The target is an ABM domain-containing protein from Alphaproteobacteria, and the starting design is a nanobody with no reliably modelled position on it. All structures and binding outcomes here are computed, not measured.

Target: MITRYAIFEGEISDDQRHNFEAAVLQRLLPAVRKLPGLNSAAVSFARRRDPGAPGIVMFLVTTYPDLASVDVATQAPQRKAAQQVTDAIFAEFATCTIHHHVTETRELRR

Starting nanobody: QVQLVESGGGSVQAGGSLRLSCAASGSTQRPLAMAWFRQAPGKGREGVAVIYKGAYYADAVKGRFTISQDNAKNTLYLQMNSLKPEDTAMYYCAATFFVTSGEDLLSEDLYAYWGQGTQVTVSS

A model of the two together, with the target as the first chain:
């Protein structure tokens, strides 16, 4: 299983956090779920981190059957729509640097 | 809604100078990166200069153009010196509120917001 992590490093003021997270769930996640080739999409919002850890505000986590499916999703026109939604949310609530990691997920139990 | 408005374009003889301005409005946050692009007739749109933590330039304009910004006025500038006929183009202001690590800062795909452009014409 291939898992792609979009890692959002930045800052969100505490008084805007609830509204930011609602915008991500109501607007960004639905746009991401329209991408072709993916199995699933989820978002994880930061709640706690170790002292000295990077200031990551959220992880956008998508899963795919293989690396070719990742390329289909990232090259699709729906990716541009998701990017536009991201820019609109961040124009209102935050600015972030995004890192992407494409990983192989292996589960040893279950 | 985010709006970008360019000004300062015009006609000038080769060797002359122009200063372009771009006023940004309609957002709570300040853009993380702002850039100038240009499009000559019959050609694709190409990156000219970007401000993101520092200034970056296309090779064709290094040493002649200077990008700067006034954060208090939400205004981006492009000082264009030693202009050549090859600099004739429509000049666009562009902005984004996030940057993907490792992407080319002069790629138009990075920018979500665009102005309508201002024409620069450099005669021989």
């Amino acid at each position: 299983m291939i898992t792609r992590y979009a890692i959002f490093e930045g800052e969100i003021s505490d008084d805007q956090r609830h509204n930011f997270e609602a915008a991500v769930l109501q607007r960004l996640l639905p746009a991401v779920r329209k991408l072709p080739g993916l199995n699933s999409a989820a978002v994880s919002f930061a709640r706690r981190r170790d002292p000295g850890a990077p200031g990551i505000v959220m992880f956008l986590v998508t899963t795919y059957p293989d690396l070719a499916s990742v390329d289909v999703a990232t090259q699709a026109p729906q990716r541009k729509a998701a990017q536009q939604v991201t820019d609109a949310i961040f124009a209102e609530f935050a600015t972030c640097t995004i890192h992407h990691h494409v990983t192989e997920t292996r589960e040893l139990r279950r | 809604q985010v709006q970008l408005v360019e000004s300062g374009g015009g006609s000038v003889q080769a060797g002359g100078s122009l200063r372009l301005s771009c006023a940004a409005s309609g957002s709570t946050q300040r853009p993380l990166a702002m850039a100038w692009f240009r499009q000559a007739p019959g050609k694709g749109r190409e990156g000219v200069a970007v401000i993101y933590k520092g200034a970056y330039y296309a090779d064709a304009v290094k040493g002649r153009f200077t990008i700067s910004q006034d954060n208090a006025k939400n205004t981006l500038y492009l000082q264009m010196n030693s202009l050549k006929p090859e600099d004739t183009a429509m000049y666009y202001c562009a902005a984004t509120f996030f940057v993907t690590s490792g992407e080319d800062l002069l790629s138009e795909d990075l920018y979500a917001y665009w102005g309508q452009g201002t024409q620069v014409t450099v005669s021989s």

Residues are numbered sequentially along each chain, not by an antibody scheme. Every mutation is in the binder, and each mutant is made from the running best and compared with it.

Problem: Phe98Ile, in CDR3, would impair recognition of the target. True?

Solution: Not true; predicted recognition improves greatly. The binder now takes a definite pose, with its Ile98 against target Thr86, Asp87 and Phe90 in a helix and target Cys96 and Ile98 in a strand. A compact, branched hydrophobe probably fits between helix and strand better than a ring. This mutant becomes the running best.

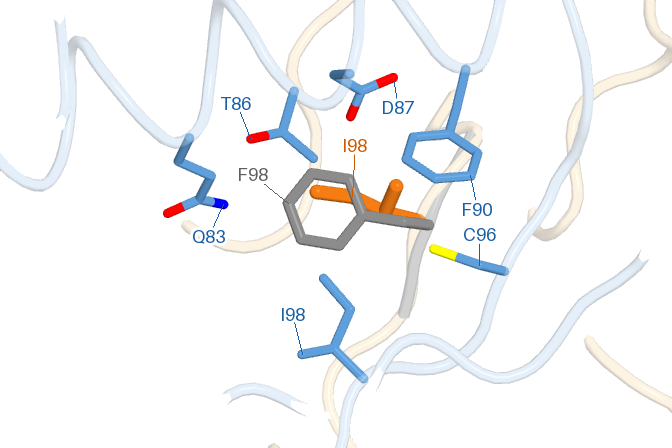
Phe98Ile, with the old side chain gray, the new one orange, and target residues including Thr86, Phe90 and Ile98 blue. Only one of the repeated predictions is pictured each time, with dashes for its possible hydrogen bonds; the discussion ignores those that don't recur across predictions.

Problem: Do Thr28Pro in CDR1, with Phe97Trp and Thr100Ile in CDR3, make a better or a worse binder?

Solution: A better binder, by prediction. Pro28 still touches target Glu92, but the backbone hydrogen bond to target Ala91 gives way to a bond from binder Ser27. Trp97 keeps phenylalanine's contacts with target Asp87, Phe90, Ala91 and Thr95, perhaps covering them more fully, while Ile100 only grazes the target. No single mutation can be credited, and all three carry forward.

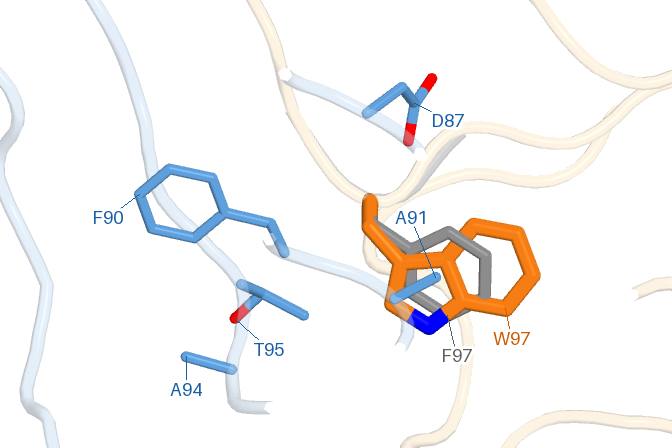
Phe97Trp beside target Asp87, Phe90, Ala91 and Thr95.

Problem: With Ser101Glu in CDR3, does the binder become less sticky?

Solution: No, it is predicted to be about equally sticky. Glutamate adds contact with target His99 and keeps the backbone hydrogen bond to target Ile98, which needs no particular side chain. Ser101 stays.

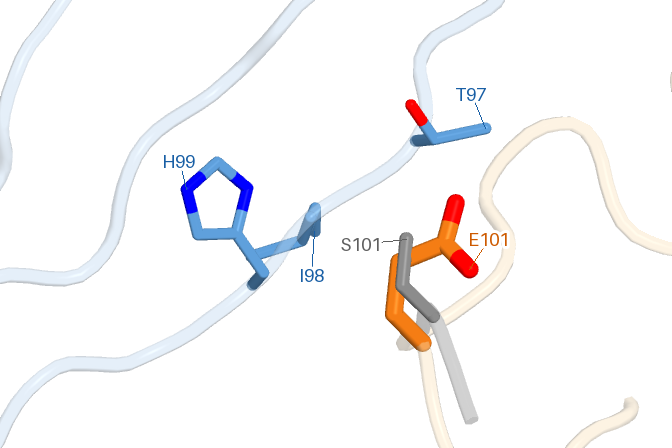
Ser101Glu beside target Thr97, Ile98 and His99.

Problem: What would you expect Gln29Glu, in CDR1, to do to binding strength?

Solution: Probably nothing; the prediction hardly moves. These similarly shaped residues both rest against target Phe93 and Ala94, and the charge finds no new partner. The running best is unchanged.

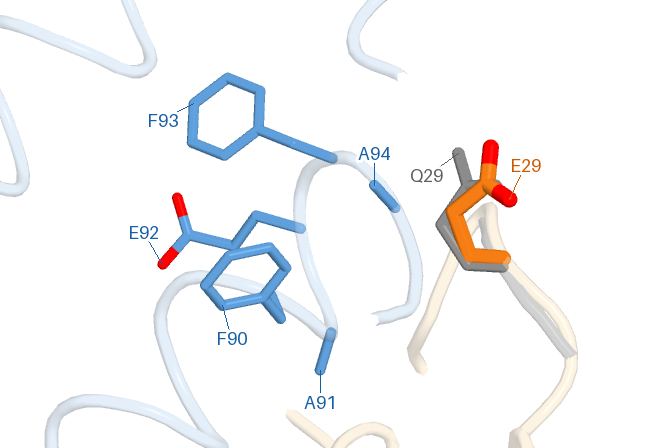
Gln29Glu beside target Glu92, Phe93 and Ala94.

Problem: Does pairing Pro31Leu in CDR1 with Tyr111Leu in CDR3 improve binding, or is it a liability?

Solution: It is a large predicted liability, leaving no dependable pose. Pro31 only brushes target Thr95 and Tyr111 has no consistent target partner, so contacts do not explain this. Either may support loop shape, and both are retained.

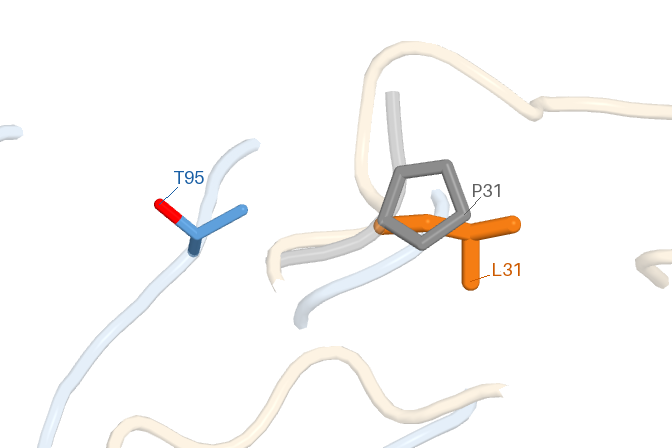
Pro31Leu, overlaid on the earlier design's pose, near target Thr95.

Problem: Gln29Tyr and Arg30Asn in CDR1, with Ala112Tyr in CDR3, would impair recognition. True?

Solution: True, modelled recognition is badly impaired. Tyr29 trades target Ala94 for Glu92, and position 30 still skims target Thr95. Tyr112 gains a hydrogen bond to target Gln83, while binder Asp109 loses its backbone bond to that residue. Added bulk may disturb the fit, and the mutant is dropped.

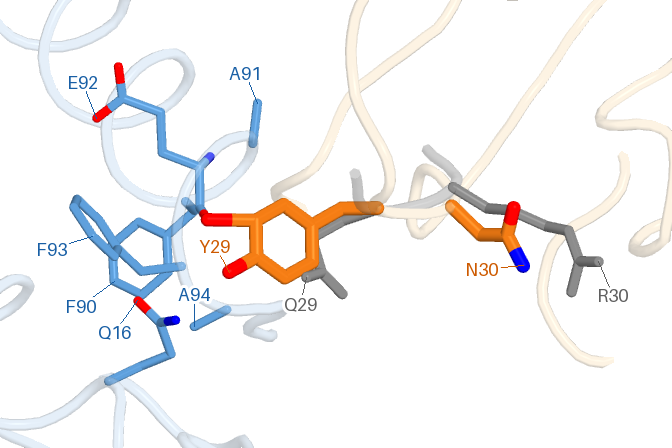
Gln29Tyr and Arg30Asn near target Glu92, Phe93 and Ala94.

Problem: Could you assess whether Trp97His, in CDR3, makes a better or a worse binder?

Solution: A much worse binder, as computed. Histidine touches the same residues and even adds a hydrogen bond to target Asp87, while contacts shift elsewhere, including the loss of binder Ser27's bond to target Ala91. A small polar ring probably covers the greasy surface around target Phe90 poorly. Trp97 stays.

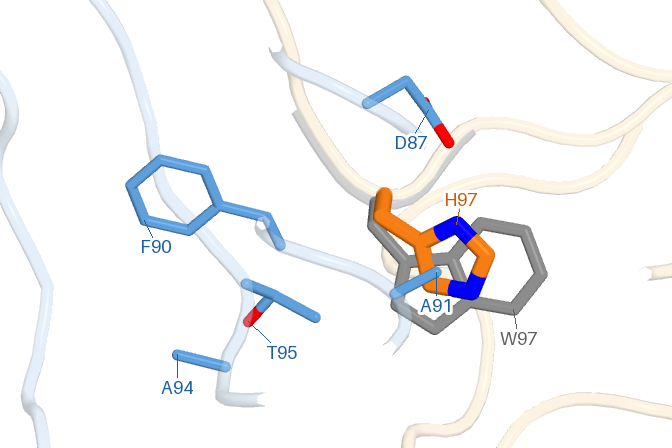
Trp97His beside target Asp87, Phe90, Ala91 and Thr95.

Problem: With Pro31Arg in CDR1, plus Asp109Gln and Ala112Gly in CDR3, does the binder become less sticky?

Solution: Yes, far less sticky in the prediction, and its placement becomes uncertain. Neutral glutamine cannot reproduce Asp109's salt bridge to target Lys80, and glycine lacks the methyl that Ala112 offers target Gln84 and Asp87. Losing proline may also loosen CDR1. The causes cannot be separated, and none of these mutations is kept.

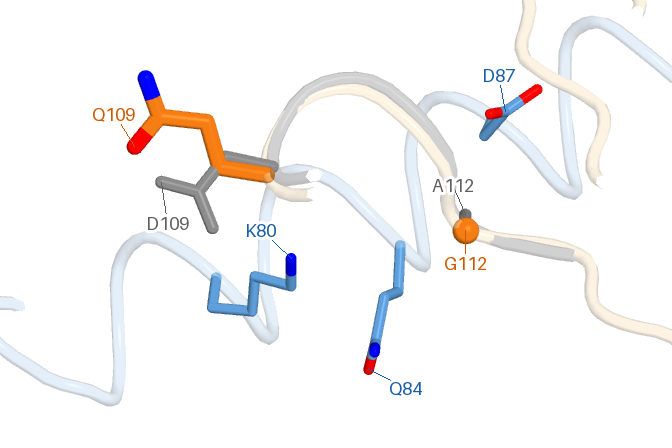
Asp109Gln and Ala112Gly, overlaid on the earlier design's pose, near target Lys80, Gln84 and Asp87.

Problem: What, if anything, should Ser101Ala and Leu110His in CDR3 do to binding strength?

Solution: Probably nothing; computed binding is comparable. Ala101 preserves the backbone bond to target Ile98 and adds contact with target His99, while position 110 still just reaches target Gln83. Neither side chain seems to contribute much, and the running best stands.

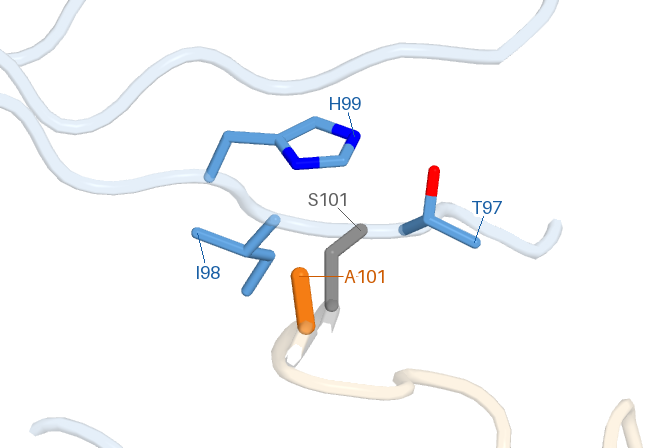
Ser101Ala beside target Thr97, Ile98 and His99.

Problem: Do Leu32Val in CDR1 and Leu110Ile in CDR3 improve binding, or are they a liability?

Solution: They are a serious predicted liability. Val32 still meets target Thr95, and Ile110 still grazes target Gln83. However, binder Trp97, Asp109 and Ala112 lose interactions with target Thr95, Gln83 and Gln84, respectively. Branching nearer the backbone may shift the loops, and both leucines stay.

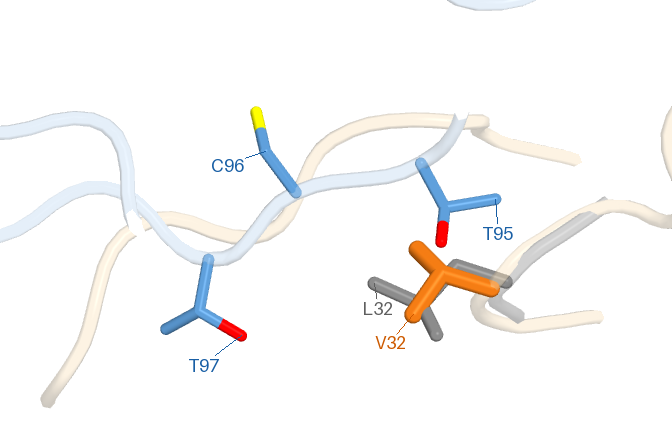
Leu32Val beside target Thr95, Cys96 and Thr97.

Problem: Val99Glu, in CDR3, would impair recognition. True?

Solution: True, predicted recognition falls sharply and no clear pose remains. Val99 forms backbone hydrogen bonds with target Cys96 and Ile98, like a neighbouring strand in a sheet. Valine favors that extended shape, whereas glutamate suits it less and may be costly to shield from water. Val99 stays.

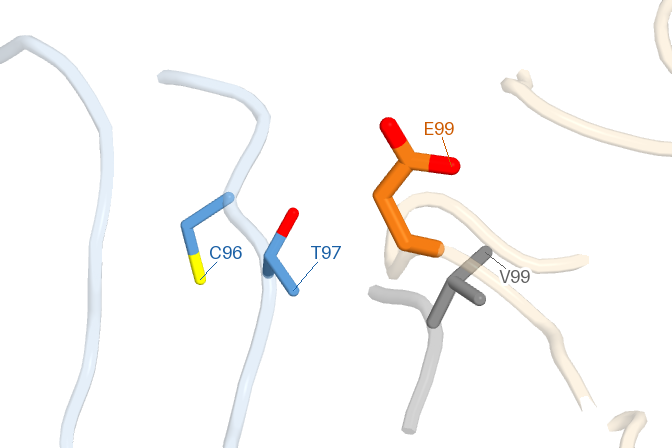
Val99Glu beside target Cys96 and Thr97.

Problem: Does Tyr113Glu, in CDR3, turn this into a better or a worse binder?

Solution: A far worse binder in the model. Tyrosine lies against target Asp87 and hydrogen-bonds to the backbone of target Ala88, while glutamate makes no lasting contact. Repulsion from that aspartate may compound the loss of the ring. Tyr113 stays.

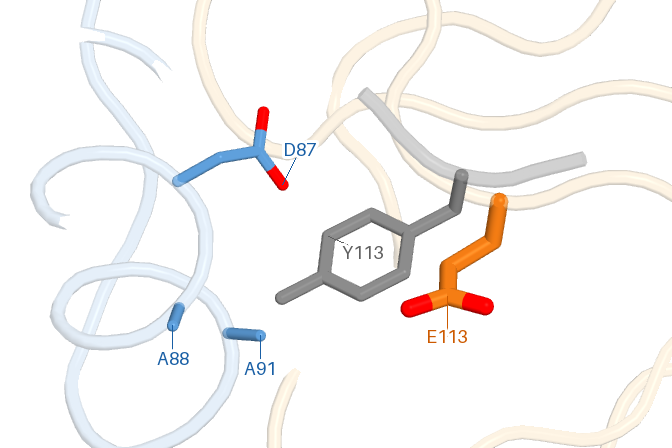
Tyr113Glu near target Asp87, Ala88 and Ala91.

Problem: With Gln29Glu in CDR1 and Ala112Ser in CDR3, does the binder become less sticky?

Solution: No, it is predicted to become stickier. Glu29 keeps contact with target Phe93 and Ala94. Ser112 gives up touching target Gln84 but adds a hydrogen bond to target Asp87 with little extra bulk. Since Gln29Glu alone is neutral, serine is the likely source of the gain, though the two may cooperate. Both enter the running best.

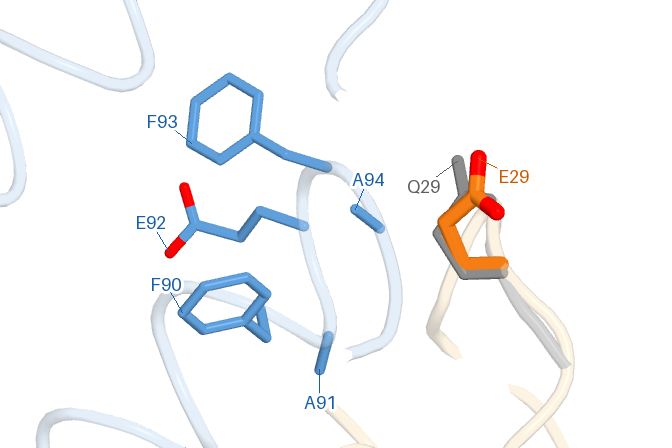
Gln29Glu with target Phe90 through Ala94.

Problem: What would you expect Arg30Lys in CDR1, with Ile98Val and Ile100Glu in CDR3, to do to binding strength?

Solution: Probably weaken it, and the predicted drop is large. Position 30 remains marginal at target Thr95, and the shorter Val98 loses target Asp87. Glu100 keeps touching target His100 and gains a salt bridge to target Arg79. Looser packing might outweigh that bridge, but no mutation is isolated. All are discarded.

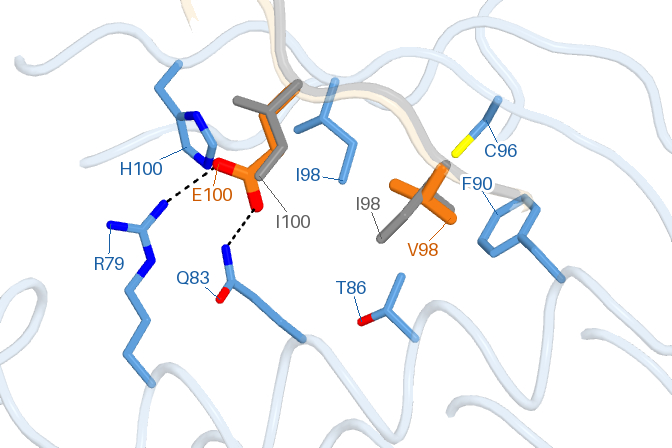
Ile98Val and Ile100Glu near target Arg79, Phe90, Ile98 and His100.

Problem: Do Ile98Met and Val99Asn in CDR3 improve binding, or are they a liability?

Solution: They are a major liability for modelled binding. Met98 reaches target Gln83 but loses target Phe90 and Cys96. Asn99 keeps both backbone pairings, although asparagine generally favors strands less than valine. Either change could be responsible, and neither is kept.

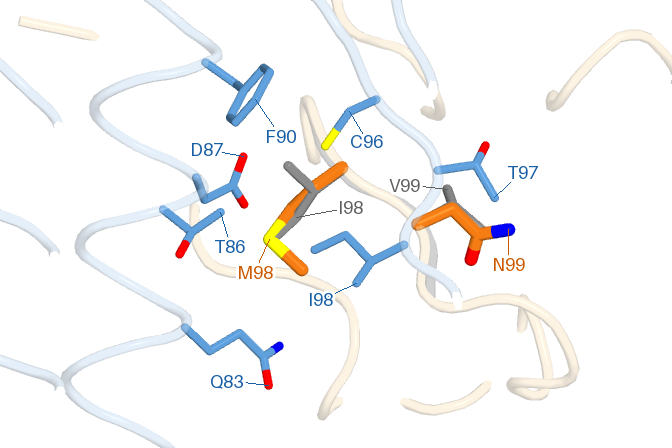
Ile98Met and Val99Asn near target Gln83, Phe90, Cys96 and Ile98.

Problem: Thr96Ile, Ile100Val and Tyr113Arg, all in CDR3, would impair recognition. True?

Solution: True, computed recognition suffers greatly. Ile96 touches target Asp87 without threonine's hydrogen bond, and Arg113 leaves that aspartate, only brushing target Ala88 and Ala91. Val100 shifts from target His100 to target Ile98. Depriving the aspartate of partners is one plausible cause. The running best holds.

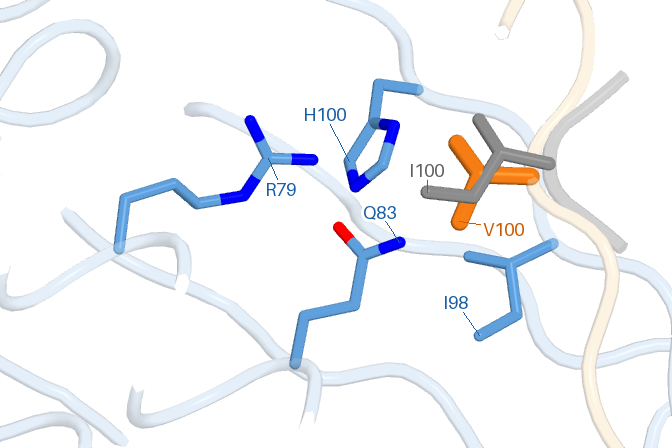
Ile100Val near target Arg79, Gln83, Ile98 and His100.

Problem: Could you assess whether Pro31Ala and Leu32Asn, in CDR1, make a better or a worse binder?

Solution: A much worse binder, by prediction. Ala31 loses proline's faint contact with target Thr95. Asn32 still touches that threonine and adds a hydrogen bond to the backbone of target Cys96, but binder Trp97 loses the threonine. Reduced loop rigidity or poorer hydrophobic packing may be responsible, and neither mutation is adopted.

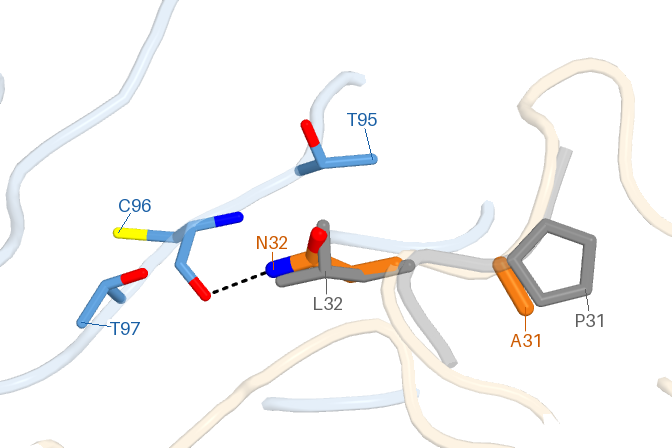
Leu32Asn and Pro31Ala near target Thr95, Cys96 and Thr97.

The overall best carries Thr28Pro, Gln29Glu, Phe97Trp, Phe98Ile, Thr100Ile and Ala112Ser. It has a confidently modelled interface and is predicted to bind far better than the start.

Final nanobody: QVQLVESGGGSVQAGGSLRLSCAASGSPERPLAMAWFRQAPGKGREGVAVIYKGAYYADAVKGRFTISQDNAKNTLYLQMNSLKPEDTAMYYCAATWIVISGEDLLSEDLYSYWGQGTQVTVSS

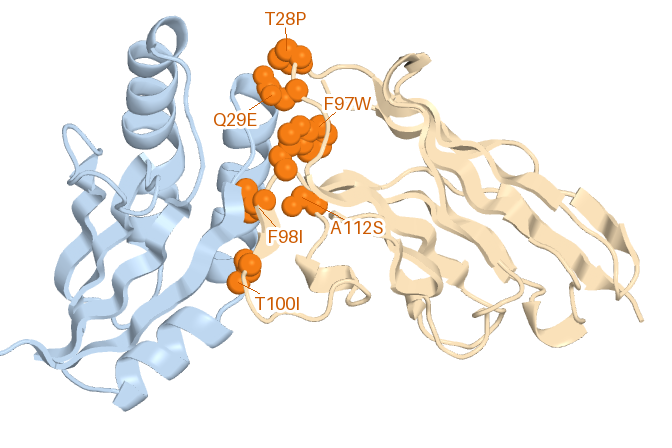
The whole final complex, with the target pale blue, the binder pale orange, and side chains that differ from the start as orange spheres.

The predictions favor a CDR3 whose backbone, at positions 97, 99 and 101, pairs with the target strand at Cys96 and Ile98. Along that stretch of the binder, they favor a large aromatic at 97, isoleucine at 98 between helix and strand, and strand-forming valine at 99. Target Asp87 is best served by small hydroxyl side chains at binder positions 96 and 112, with tyrosine at 113 alongside.

CDR1 covers target Ala91 through Thr95, and binder Pro31 and Leu32 seem worth preserving, although neither is tested alone. Binder position 101 tolerates variety. The predictions argue against histidine at 97, glutamate at 99 or 113, and, less certainly, bulk at 112. They also discourage accepting a new hydrogen bond or salt bridge at the expense of the central hydrophobic packing.